# Substitutions at the interface of a minibinder and a CHRD domain

The target is a CHRD domain-containing protein from Bacteroidota, possibly a single domain of it.

Target sequence: MHKNFLLLPLLALLLAFTACEKEEYTISEPESQSFKTNDLAKAHKTKDRYVADLMSLNNSGVMGQAILTLEDGMLTVHIEASGMVPNVAHAQHIHGHTDSPRASVCPPPAADTNDDGMISVAEGVPFYGGILLALTPFPVADADGNIDYTNTFEYTGDLGQLQKRVIVLHGGNFDGEFIPSLPVACGKISVKK

Starting minibinder: MPLSFKERRKRLIKRLDELFNAVMKIAMEAGSDELREKAQELSKAIMELMQRYSDLEAERERR

Computed backbone of the complex, before any changes:
């Protein structure tokens, strides 16, 4: 029981002439040829936008947003965040699972509320996955604990579909000590139309 | 008290966290691009190892 939208139908227009039907429209199967004629549209610069809302991990109080723009094989990442430990550099990465098709997720906020329950990097990695891209140079938070970071990277195949990835910010105080690796914020990347 | 199998593995994971933290500190303080790149490569590899251990734990729980 399959496609009620059998191609033929809506595409009765086909009947103009060949058995094919269409619309022509853009689907994938015509990719053998009709979509090659859309090479000009593909040759135009393409620009895709993504957003990640960065929410606090480990009771850090960090919050922020990342905007990602993919254009012509280059990925521009803009991150603004507050609540960072001031005057120190903070590592930040795009994370993902590359050995399975599952999408990354942020560790649940409820896990952050366990009293001594710090979610270490090792405990977070089953949720967000390994490092796919280090967002360097790592920003130094200003005296008010804010970062405003922008950099551009080559888009590589390891990143894959960005909406399957998350961004994690690191570096926070725990028990009176600054821990450079402590996950302090996480946000899942989603497509921004 | 002898360490259980679970306790030995917990200690190993904690050492991996500590190593990752140290390597990230090296990456942030690196005085050259080459050292920074090597530290980034190492931090990525450590996290891949953490993920492999997590996957093995999940498989053992499902067995």
């Amino acid at each position: 029981m399959h496609k009620n939208f059998l191609l033929l139908p809506l595409l009765a227009l086909l009947l103009a002439f060949t058995a094919c039907e269409k619309e022509e429209y853009t689907i994938s199967e015509p990719e053998s040829q009709s979509f090659k004629t859309n090479d000009l549209a593909k040759a135009h610069k393409t620009k895709d936008r993504y957003v990640a809302d960065l929410m606090s991990l480990n009771n850090s109080g960090v919050m922020g947003q990342a905007i990602l723009t993919l254009e012509d094989g280059m990925l521009t990442v803009h991150i603004e965040a507050s609540g960072m430990v001031p005057n120190v550099a903070h590592a930040q990465h795009i994370h993902g699972h590359t050995d399975s098709p599952r999408a990354s997720v942020c560790p649940p906020p409820a896990a952050d509320t366990n009293d001594d329950g710090m979610i270490s990097v090792a405990e977070g990695v089953p949720f967000y996955g390994g490092i796919l891209l280090a967002l360097t140079p790592f920003p130094v938070a200003d005296a008010d604990g804010n970062i405003d970071y922008t950099n551009t990277f080559e888009y590589t195949g390891d990143l894959g579909q960005l909406q399957k990835r998350v961004i994690v910010l690191h570096g926070g105080n725990f028990d009176g000590e600054f821990i450079p690796s402590l996950p302090v914020a996480c946000g899942k990347i989603s497509v921004k139309k | 008290m002898p360490l259980s199998f679970k306790e030995r593995r917990k200690r190993l994971i904690k050492r991996l966290d500590e190593l990752f933290n140290a390597v990230m500190k090296i990456a942030m303080e690196a005085g050259s691009d080459e050292l920074r790149e090597k530290a980034q490569e190492l931090s990525k590899a450590i996290m891949e190892l953490m993920q492999r251990y997590s996957d093995l734990e999940a498989e053992r729980e499902r067995r």

All structures and binding outcomes described here were predicted by computation, and none was measured in an experiment.

## Hydrophobic side chains on helix 1

With p.Phe20His, in the binder's helix 1, computed binding went down. Phe20 had rested against target Val121, Ile131 and Ser181, whereas histidine held only Val121. The smaller, more polar ring probably covered this largely hydrophobic patch less well. The starting design remained the current lead.

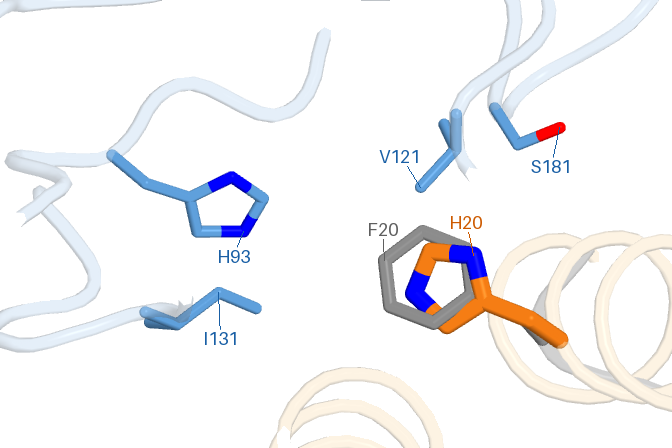
The p.Phe20His site, with the old side chain in gray, the new one in orange, and target His93, Val121, Ile131 and Ser181 in blue. In every panel, a dashed line is a polar contact in that particular model; the description keeps to bonds found in a majority of the models.

The variant p.Met28Gln/p.Gln40Ser/p.Arg52Gln was predicted to impair binding. On helix 1, Gln28 replaced methionine's packing against target Ala89 and Phe138 with a hydrogen bond to the Ala89 backbone. On helix 2, Ser40 also lost Phe138, and Gln52 gave up a marginal contact with target Asp99. Uncovering Phe138 may have been the main cost.

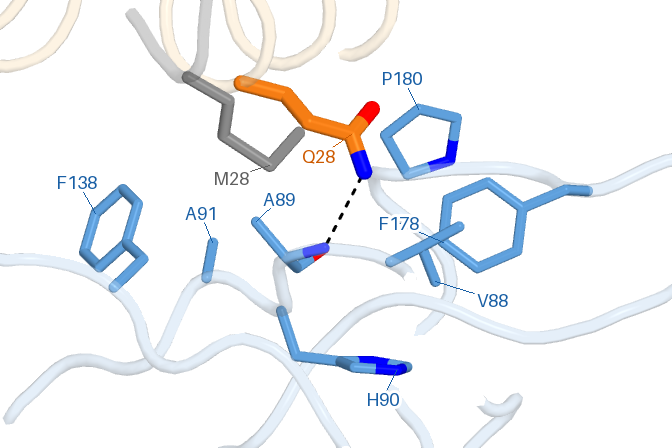
The p.Met28Gln site among target Ala89, His90, Ala91, Phe138 and Pro180.

## Around target Ser120 to Ala122

Predicted affinity was much lower for p.Asp17Glu/p.Met47Leu/p.Met50Gln. In the current lead, Asp17 on helix 1 hydrogen-bonded to target Ser120 and the Ala122 backbone, while both helix 2 methionines lay against target Val121. The variant could not be placed reliably on the target, so there were no new contacts to interpret.

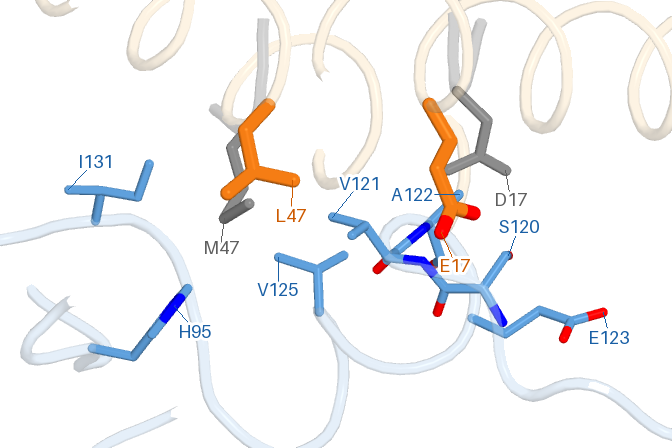
The p.Met47Leu and p.Asp17Glu substitutions, superimposed on the earlier pose, near target Ser120, Val121, Ala122 and Ile131.

The combination p.Asp17Glu/p.Ser43Glu/p.Ser54Asn was less likely to bind, by the model. Glu17 kept the bond to target Ser120 but left Ala122, bonding to the Val121 backbone instead. On helix 2, Glu43 only grazed target His93 and Ile131, and Asn54 stayed against Pro126. The shorter aspartate may fit position 17 better, although the new charge at 43 could also have mattered.

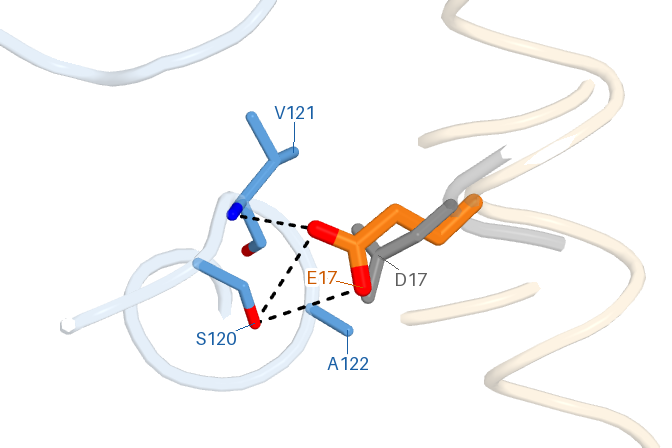
The p.Asp17Glu site beside target Ser120, Val121 and Ala122.

## The binding face of both helices

Predicted binding was weaker with p.Ile13Val/p.Met28Asn/p.Gln51Asn. Val13 on helix 1 brushed target Ala122, as isoleucine had. Asn28 left target Phe138 for Val88 and a bond to the Ala89 backbone, while Asn51 on helix 2 lost the hydrogen bond to target His97. The binder shifted, perhaps because the shorter side chains no longer reached these anchors.

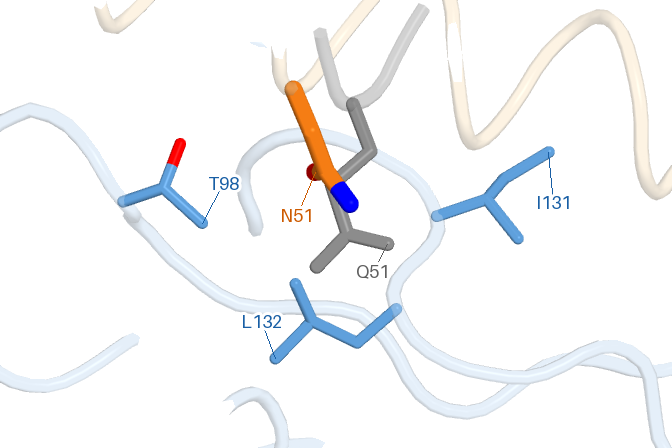
The p.Gln51Asn site near target Thr98, Ile131 and Leu132, with the old binder superimposed on the new pose.

For p.Phe20Tyr/p.Gln40Phe/p.Met47Leu, predicted affinity was lower. Tyr20 lost target Ile131, and Leu47 lost target His95, although Phe40 added Thr136 to its contact with Phe138. A hydroxyl may be unwelcome at position 20, or branched leucine may reach less far than methionine; the variant did not separate these possibilities.

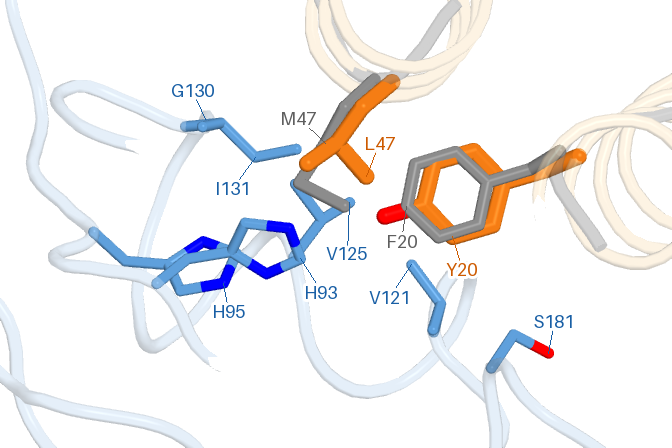
The p.Met47Leu and p.Phe20Tyr sites with target His95, Val121, Ile131 and Ser181.

## Around target Ala91 and Phe138

The helix 1 substitution p.Met24Asp was predicted to impair binding severely. Met24 had packed against target Ala91 and Ser181, which aspartate only skimmed, and binder Met28 also came away from target Phe138. A short, charged side chain probably paid for shedding water here while offering little packing in return.

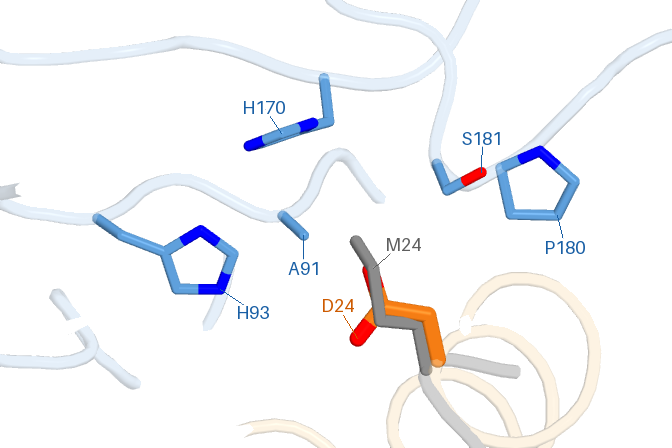
The p.Met24Asp site among target Ala91, His93, His170, Pro180 and Ser181.

With p.Met28His alone, computed binding went down sharply. The side chain moved from target Ala89 and Phe138 to Phe178 and Pro180, the pose changed, and binder Asn21 lost its bond to the backbone of target Ser181. Together with the glutamine and asparagine variants, this suggested that polar side chains suit position 28 poorly.

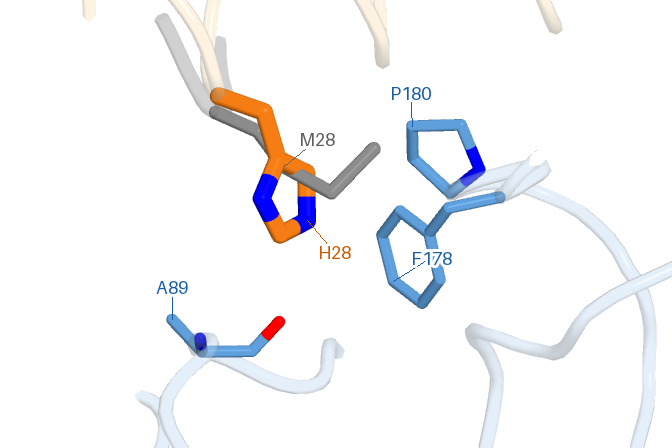
The p.Met28His site near target Ala89, Phe178 and Pro180, with the old binder overlaid on the new pose.

Predicted affinity was essentially unchanged by p.Gln40Glu, which was not kept. Glu40 lay against target Ala134 instead of Phe138, while binder Met28 gained target His90. Contact between position 40 and Phe138 therefore seemed dispensable, at least while Met28 still covered that ring.

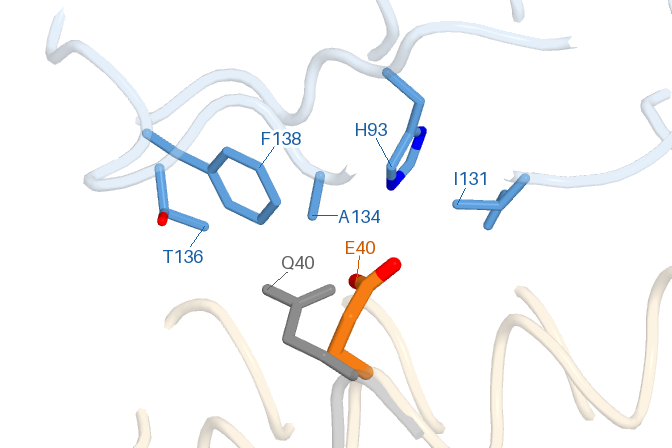
The p.Gln40Glu site beside target Ala134, Thr136 and Phe138.

## Around target Val121, Val125 and Pro126

The variant p.Ile13Val/p.Gln40Arg/p.Ser54Tyr was about as likely to bind as the current lead, by the model, and was set aside. Val13 still grazed target Ala122, and Arg40 met Thr136 and Phe138. Tyr54 kept target Pro126 and added Val125 and a bond to the Ala122 backbone, but binder Met47 lost target Val121. The gains and the loss may have cancelled.

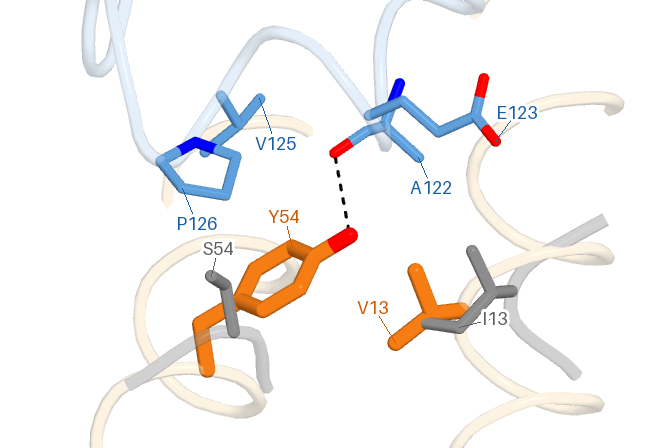
The p.Ser54Tyr and p.Ile13Val sites with target Ala122, Glu123, Val125 and Pro126.

With p.Phe20Trp/p.Gln40Lys/p.Met50Gln, predicted binding was far weaker. No dependable arrangement of the complex emerged. Tryptophan may have crowded the space that Phe20 filled, and glutamine may have been a poor replacement for Met50 against target Val121 and Ala122. Both variants carrying Gln50 lacked a reliable pose, which cast suspicion on it without isolating it.

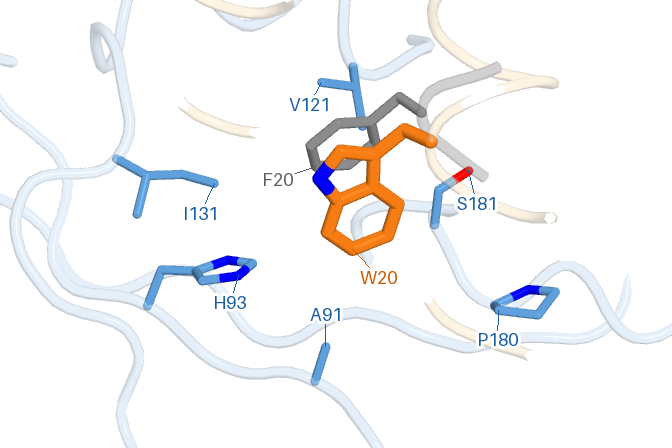
The p.Phe20Trp substitution, superimposed on the earlier pose, among target His93, Val121, Ile131 and Ser181.

Computed binding held about level with p.Ile13Leu/p.Gln51Leu/p.Arg52Asn, so the current lead stayed. Leu13 made no lasting contact, Leu51 traded the bond to target His97 for packing against Val121, Val125 and Ile131, and Asn52 met target Gly130 and bonded to the Ile131 backbone. The binder shifted, with helix 1 losing contacts at target Val121 and Ala122 and gaining others at Pro180 and Ser181, apparently an even exchange.

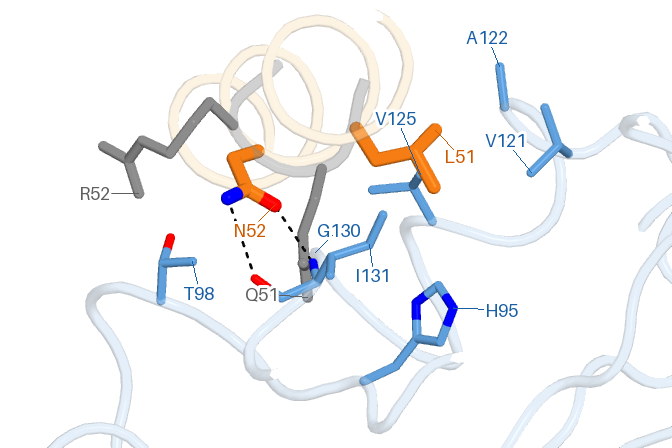
The p.Gln51Leu and p.Arg52Asn sites near target Val121, Val125, Gly130 and Ile131, with the old binder overlaid on the new pose.

## Target Ser181 and the rim at Ala122

The variant p.Asn21Gln/p.Lys44Ile/p.Ser54Trp was much less likely to bind, by the model. Asn21 on helix 1 had hydrogen-bonded to the side chain and backbone of target Ser181; the longer glutamine merely touched that residue. Ile44 on helix 2 kept target Ile131, and Trp54 made the same contacts as the tolerated Tyr54. The lost Ser181 bonds were thus the likeliest cause.

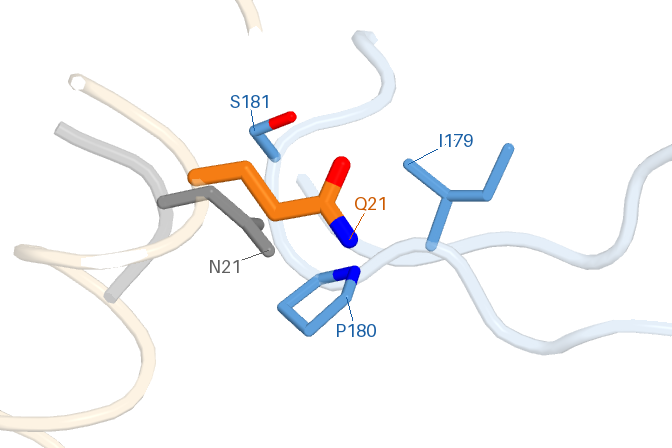
The p.Asn21Gln site beside target Ile179, Pro180 and Ser181.

The substitution p.Ile13Lys was predicted to improve binding, and this variant became the current lead. Lysine, like isoleucine, only brushed target Ala122, so that contact did not explain the gain. A charged, flexible side chain may simply suit the edge of the interface better than a hydrophobic one.

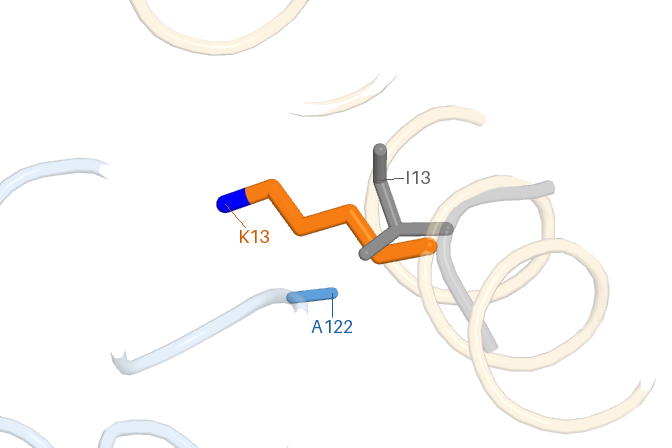
The p.Ile13Lys site beside target Ala122, with the old binder superimposed on the new pose.

## Target Phe138 and the Ile131 backbone

Added to the Lys13 design, p.Ala27Val/p.Met28Phe/p.Met47Thr gave higher predicted affinity and was kept. Val27 on helix 1 reached target Phe138, where alanine had made no stable contact. Phe28 retained target Ala89, His90, Ala91 and Phe138, all touched by Met28 in the current lead, and added Pro180. Thr47 gave up target His95, Val121 and Val125, but stayed against Gly130 and Ile131 and bonded to the Ile131 backbone. Fuller nonpolar coverage, the new hydrogen bond or both may have been responsible.

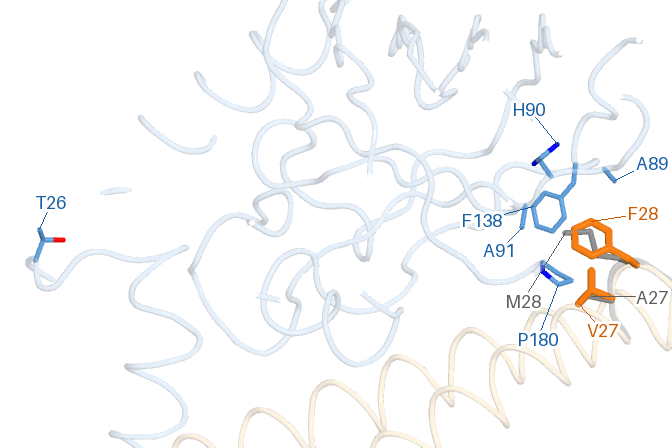
The p.Met28Phe and p.Ala27Val sites among target Ala89, His90, Ala91, Phe138 and Pro180.

## The whole interface

The best design carried p.Ile13Lys/p.Ala27Val/p.Met28Phe/p.Met47Thr. Its predicted binding was far stronger than that of the starting design, and its interface was modelled with confidence.

Final sequence: MPLSFKERRKRLKKRLDELFNAVMKIVFEAGSDELREKAQELSKAITELMQRYSDLEAERERR

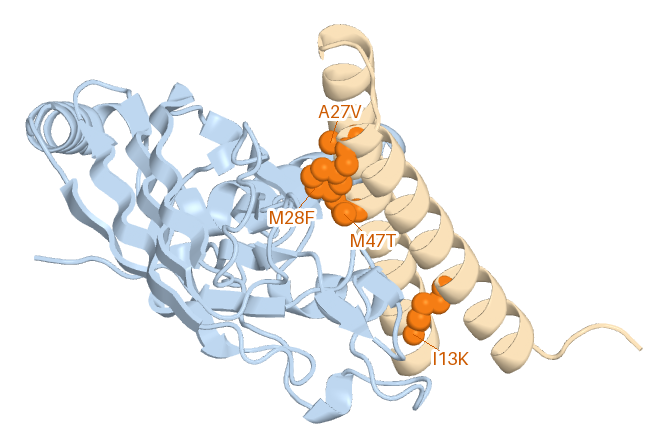
The final complex, with the target in pale blue, the binder in pale orange and the side chains that differ from the start as orange spheres.

On helix 1, the predictions favored nonpolar packing beside short hydrogen-bonding side chains. Binder Phe20 covered target Val121 and Ile131, while Val27 and Phe28 covered target Phe138. Binder Asp17 bonded to the target stretch from Ser120 to Ala122, and Asn21 to target Ser181. Lysine was preferred at position 13 on the rim.

On helix 2, the favored design had Lys44 and Thr47 bonded to the backbone of target Ile131, Met50 against target Val121, Ala122 and Val125, and Gln51 bonded to target His97. Binder positions 40 and 54 tolerated some variation.

The predictions argued most directly against histidine at binder positions 20 or 28 and aspartate at 24, even though Met24 was not among the final design's main contacts. With less certainty, because other substitutions came along, they also disfavored amides at 28 or 50, larger rings at 20, and longer side chains at 17 or 21.